The starting design is a nanobody directed at a RidA family protein from an unclassified Streptomyces, and it lies across a largely helical face of that protein. Binding outcomes and structures here are all model outputs, not measurements. Numbering is sequential along each chain.

Target: MSDRITRINPRGLHETPGYHHITVVEAGRTAYLAGQCPLDEAGTVVGRGDHAAQAARVAANSLIALAAVGARPEDVVRSVIYVVSERTPVLSAVWKAFNASPLGPAFSTASTLLGVAQLGFTGQLVELDLTVALPA

Starting design: QVQLQESGGGLVQAGGSLRLSCVASGRSISTDFTVWFRQAPGKERKFVAAIYLDMLHYAESVKGRFTISRDNAKNTVHLQMNSLKPEDTAVYYCHSMPSGEPLHYWGKGTQVTVSS

Predicted structure:
Amino acid sequence: MSDRITRINPRGLHETPGYHHITVVEAGRTAYLAGQCPLDEAGTVVGRGDHAAQAARVAANSLIALAAVGARPEDVVRSVIYVVSERTPVLSAVWKAFNASPLGPAFSTASTLLGVAQLGFTGQLVELDLTVALPA
Amino acid sequence: QVQLQESGGGLVQAGGSLRLSCVASGRSISTDFTVWFRQAPGKERKFVAAIYLDMLHYAESVKGRFTISRDNAKNTVHLQMNSLKPEDTAVYYCHSMPSGEPLHYWGKGTQVTVSS
Repeated sequence: MSDRITRINPRGLHETPGYHHITVVEAGRTAYLAGQCPLDEAGTVVGRGDHAAQAARVAANSLIALAAVGARPEDVVRSVIYVVSERTPVLSAVWKAFNASPLGPAFSTASTLLGVAQLGFTGQLVELDLTVALPA
Repeated sequence: QVQLQESGGGLVQAGGSLRLSCVASGRSISTDFTVWFRQAPGKERKFVAAIYLDMLHYAESVKGRFTISRDNAKNTVHLQMNSLKPEDTAVYYCHSMPSGEPLHYWGKGTQVTVSS
């Protein structure tokens, strides 16, 4: 467990669907992950037209990136989820898919969920931006 | 309650093969993010291969030589190691992360020694 990270839901703010309103991080090393995309190792977008399949690929790629720096999902201190859609049920489904995956603890932190018009790769529907407090 | 048990390690000559198994008990690991790590003496633990659903990932140093797979009926994840080299010598650990929980399960490791 990380001594550096405190998560707070103060009185007077709404009950969340799993995230915390505030995440406080003590001094230490921080890793900024590049936005994780639903690409296979060859750089090809997978799961075209399928938000759930893309969320699963993004979760897997994020877990690999975390493992590469010796971090765990619970070491994530900020997450931003980008979803190509104008429909809130689609955004909600992506949120639920991430929380139900092994990456799920990464979303107990300060989190933002956005609908966007496009992402950077053709056919890309999901992107995930993570900030990590590295263990000592 | 939940346990991961690695097996299949041993001494093998360079160019040989070994198959590691990680058998889980106490819960299903079929939807976990399961990783093989290895740790050589005096070195940091390093990522080897991972499986999550139908998605597989390999460290560059083992790509083409190692294959990770899962047998859900036996609640087991395997690491097939071919064309072994002396630099593959390490203790190999199975690590499994369940969905939605900040829980981590580790096996105790199995020794792989590759002689030249």

The binder's Phe33, Phe47, Tyr52, Met55 and His57 cover the target helix bearing Ala56, Ala60 and Ile64. CDR3 meets the target's Arg72 to Glu74 and Ala100 to Pro105, and framework Lys63 forms a salt bridge with target Glu41. Each variant is compared with the template, the best design so far. Replacements are always in the binder.

The first variant changes histidine 57 to lysine in CDR2 and glycine 100 to serine in CDR3. His57 rests on target Ile64, and Gly100 makes a backbone hydrogen bond with target Ser101. Predicted binding is much weaker, and both replacements are dropped. The model cannot place this variant reliably, and either change could be responsible.

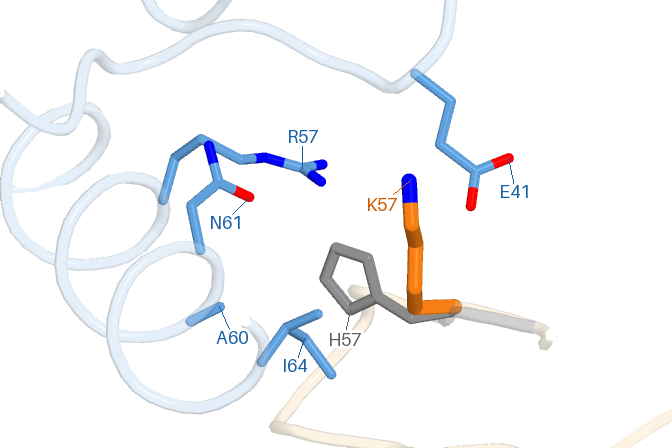
Histidine 57 to lysine, overlaid on the template's pose near target Arg57, Asn61 and Ile64, with the old side chain gray, the new one orange and target residues blue. In every panel, a dashed line is a polar contact in that particular model; only those that persist from model to model count as bonds in the text.

Serine 99 to asparagine alters a CDR3 residue that touches target Ser101 and hydrogen-bonds to the backbone of Ala100. This variant scores above the starting design and becomes the template. Asn99 gives up that bond but lies against the target's Ala100, Ser101 and Pro102, so broader coverage probably outweighs the loss.

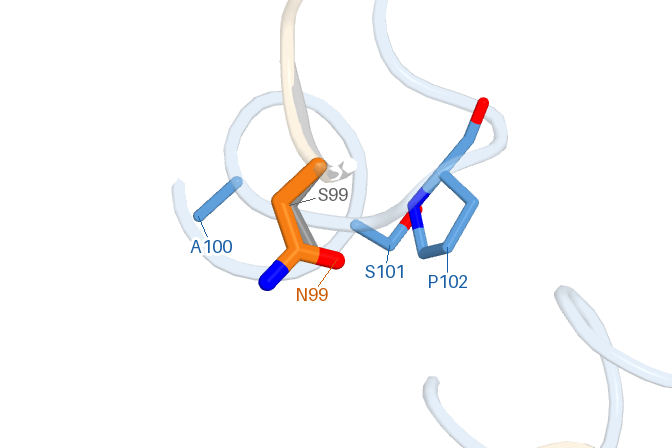
Serine 99 to asparagine, with target Ala100, Ser101 and Pro102.

Proline 102 to serine replaces a CDR3 ring resting on target Glu74 and Pro105. The predicted effect is negative, so proline stays. Serine only grazes those residues, and the binder's His104 loses its packing against Glu74. A polar hydroxyl may suit this spot poorly.

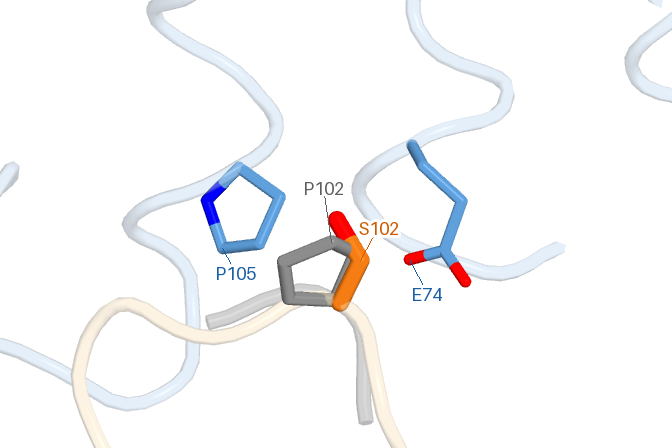
Proline 102 to serine, with target Glu74 and Pro105.

Aspartate 32 to glutamate, in CDR1, comes with histidine 104 to tyrosine, in CDR3. Asp32 only brushes target Pro102, whereas His104 contacts target Arg72 and Glu74 and hydrogen-bonds to the latter. The variant scores far below the template and is set aside. No dependable pose emerges. Losing the histidine's interactions is a plausible cause, although the two changes are not separated.

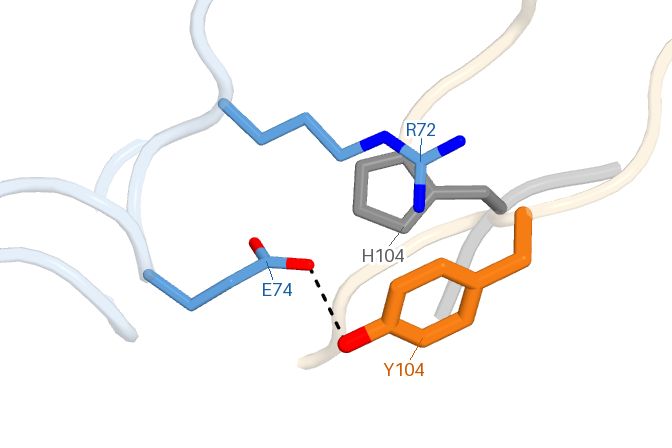
Histidine 104 to tyrosine, with target Arg72 and Glu74.

Tyrosine 52 to tryptophan, in CDR2, is paired with methionine 97 to glutamine, in CDR3. Tyr52 touches target Ala60 and Pro102, and Met97 touches target Pro73. Predicted binding is stronger, and both enter the template. Trp52 additionally reaches target Ala56, Ala59 and Ser101, while Gln97 keeps Pro73 and hydrogen-bonds to the backbone of target Pro102. The binder's Phe47 also gains target Ala67. Small alanines plausibly leave room for a broad ring, and an amide suits exposed backbone, but the credit cannot be divided.

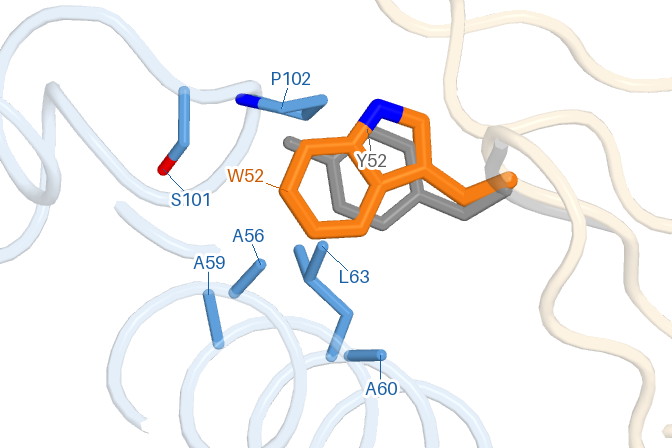
Tyrosine 52 to tryptophan, with target Ala56, Ala59, Ala60 and Pro102.

Histidine 57 to glycine removes a side chain that now contacts target Ala60 and Ile64 and hydrogen-bonds to Asn61. The predicted effect is positive, and glycine is carried forward. Gly57 hardly reaches Ile64, but the binder's Phe33 gains target Ala67 and Phe47 gains Ala68. Removing bulk may let these rings settle better against the helix.

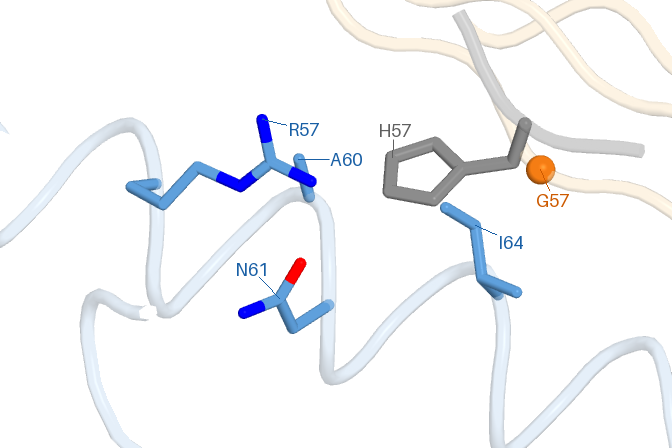
Histidine 57 to glycine, with target Ala60, Asn61 and Ile64.

Proline 98 to arginine changes a CDR3 residue in marginal contact with target Pro102. Predicted binding is far weaker, and the template stands. Arginine adds no contact, and the binder's neighboring Asn99 loses target Ala100. The contacts explain little of so large a drop; proline's rigidity may shape the loop.

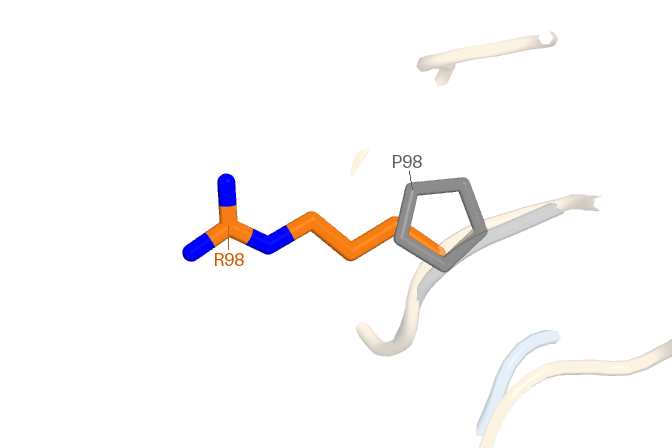
Proline 98 to arginine, with no target residue near enough to draw.

Glutamine 97 to glutamate is combined with proline 102 to serine. Gln97 touches target Pro73 and bonds to the target backbone, while the binder's Pro102 lies on target Glu74 and Pro105. The predicted effect is strongly negative, and neither is kept. The pose becomes uncertain. A charged glutamate cannot donate a hydrogen bond as glutamine does, which may compound the cost of serine.

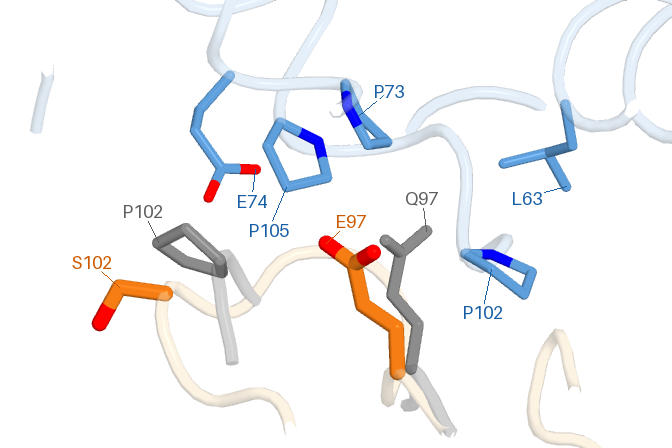
Glutamine 97 to glutamate and proline 102 to serine, overlaid on the template's pose, with target Pro73, Glu74, Pro102 and Pro105.

Phenylalanine 33 to leucine, in CDR1, accompanies glycine 100 to alanine. Phe33 spans target Leu63, Ile64, Ala67 and Pro102, and Gly100 bonds to target Ser101. This variant scores below the template and is dropped. Ala100 preserves the backbone bond, but Leu33 loses Ile64 and Ala67. Reduced hydrophobic coverage is a likely cost, though the alanine may contribute.

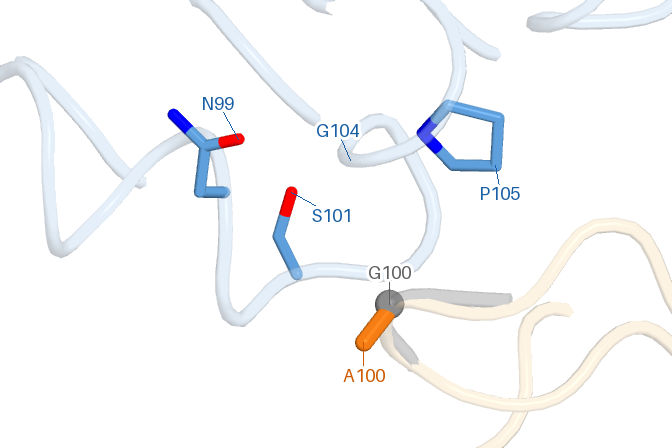
Glycine 100 to alanine, with target Asn99, Ser101, Gly104 and Pro105.

Glutamine 97 to leucine, together with proline 102 to serine, again removes the amide bonded to the target backbone and the ring on target Glu74 and Pro105. Predicted binding is weaker, and the template is unchanged. Leu97 touches target Pro73 and Pro102 without a hydrogen bond. Ser102 repeats its earlier contact losses and may account for the decline. With serine present in both variants, leucine is tolerated better than glutamate at position 97.

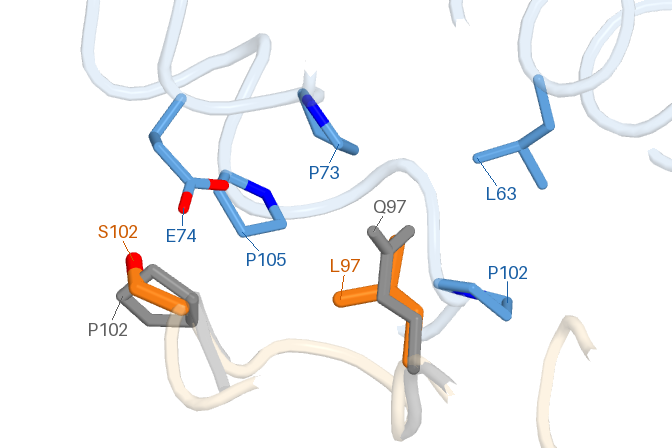
Glutamine 97 to leucine and proline 102 to serine, with target Pro73, Glu74, Pro102 and Pro105.

Tryptophan 52 to leucine shrinks a side chain that now covers target Ala56, Ala59, Ala60, Leu63, Ser101 and Pro102. The variant falls far below the template in predicted binding, so tryptophan remains. No reliable placement is found, suggesting that leucine is too small to bridge these two stretches of the target.

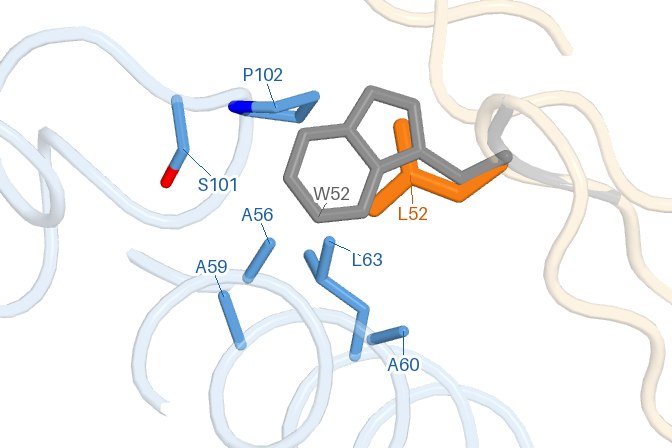
Tryptophan 52 to leucine, overlaid on the template's pose, with target Ala56, Ala60, Leu63 and Pro102.

Valine 35 to glycine trims a CDR1 residue that just reaches target Ala67. Predicted binding is essentially unchanged, and valine is retained. Glycine makes no consistent contact, so this light touch apparently contributes little.

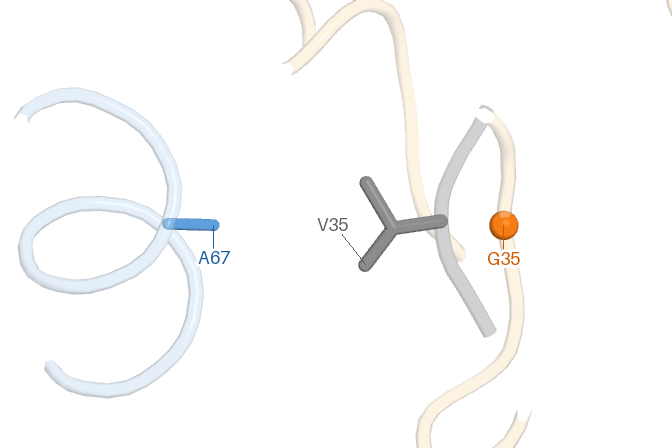
Valine 35 to glycine, with target Ala67.

Leucine 56 to proline affects a CDR2 residue that skims target Arg57 and Ile64. The variant scores about level with the template and is not adopted. Proline keeps only a faint contact with Ile64, consistent with a peripheral position.

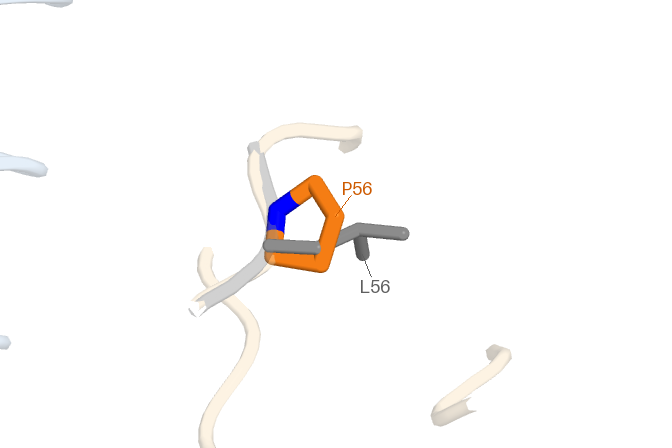
Leucine 56 to proline, with no target residue near enough to draw.

Glycine 100 to isoleucine adds a branched side chain where the backbone bonds to target Ser101. The predicted effect is negative, and glycine stays. Ile100 keeps the bond and even gains target Ala100, so contacts do not explain the result. The loop may prefer glycine's backbone freedom, which would also fit the variants carrying serine and alanine here.

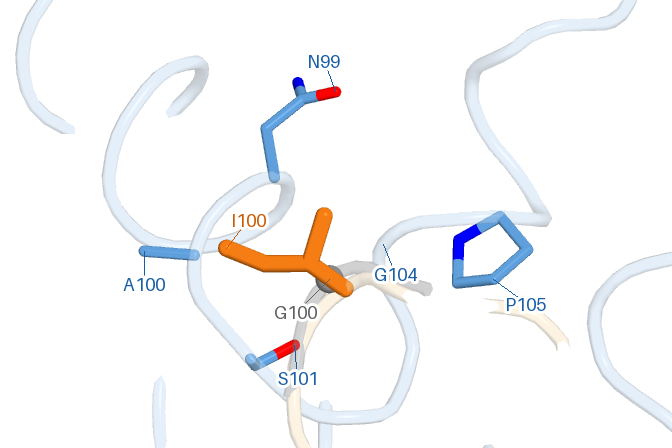
Glycine 100 to isoleucine, with target Ala100, Ser101 and Pro105.

Proline 102 to alanine revisits the ring lying on target Glu74 and Pro105. The predicted effect is neutral, and the template keeps proline. Unlike serine, alanine preserves both contacts, suggesting that a small nonpolar side chain suffices.

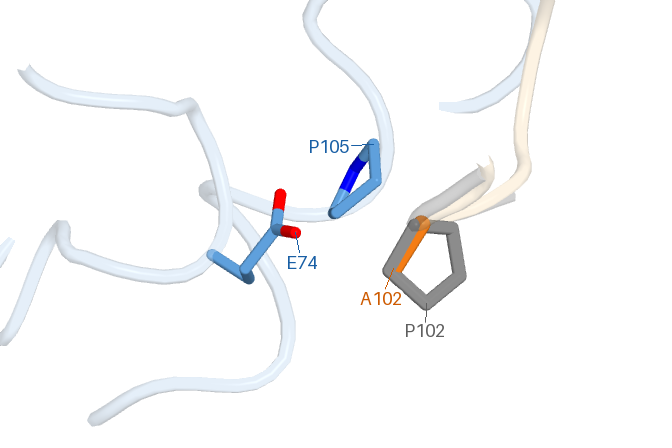
Proline 102 to alanine, with target Glu74 and Pro105.

Aspartate 32 to isoleucine is joined by histidine 104 to glutamate. Asp32 sits at the fringe of target Pro102, and His104 engages target Arg72 and Glu74. Predicted binding is much weaker, and both are discarded. The model finds no convincing pose. Glutamate could be repelled by Glu74, but a role for position 32 cannot be excluded.

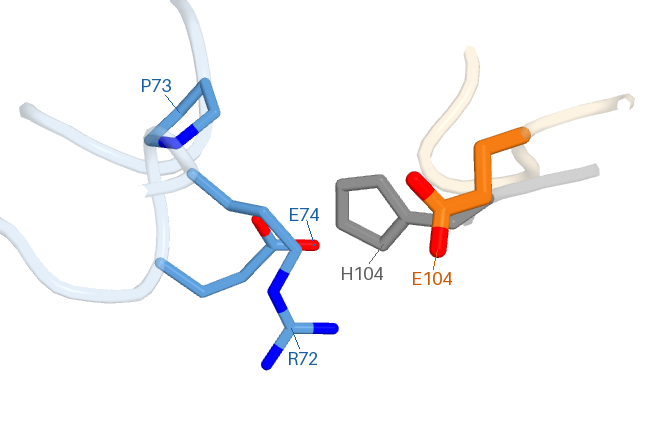
Histidine 104 to glutamate, with target Arg72, Pro73 and Glu74.

The best design carries tyrosine 52 to tryptophan, histidine 57 to glycine, methionine 97 to glutamine and serine 99 to asparagine. It scores far above the starting design, with a confidently modelled interface.

Final design: QVQLQESGGGLVQAGGSLRLSCVASGRSISTDFTVWFRQAPGKERKFVAAIWLDMLGYAESVKGRFTISRDNAKNTVHLQMNSLKPEDTAVYYCHSQPNGEPLHYWGKGTQVTVSS

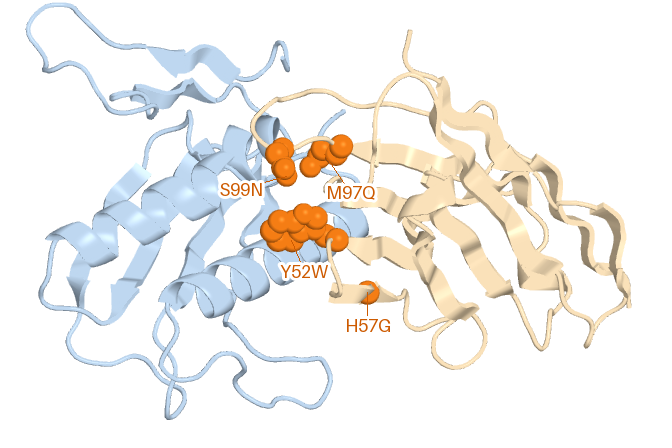
The final complex, with the target pale blue, the binder pale orange and side chains that differ from the start as orange spheres.

The predictions favor broad aromatic coverage of the target's alanine-rich helix. The binder's Trp52 bridges it to target Pro102, supported by Phe33, Phe47 and Met55, while glycine at 57 appears to make room. In CDR3 they favor neutral amides at 97 and 99, proline at 98, glycine at 100, and proline or alanine at 102. His104 on target Glu74 and Lys63 on target Glu41 supply polar contacts, although neither is tested alone. Binder positions 35 and 56 tolerate the changes tried. The predictions argue against leucine at 52, arginine at 98, bulk at 100, serine at 102 and glutamate at 97, and, less certainly, against shrinking Phe33 or changing Asp32 and His104 together.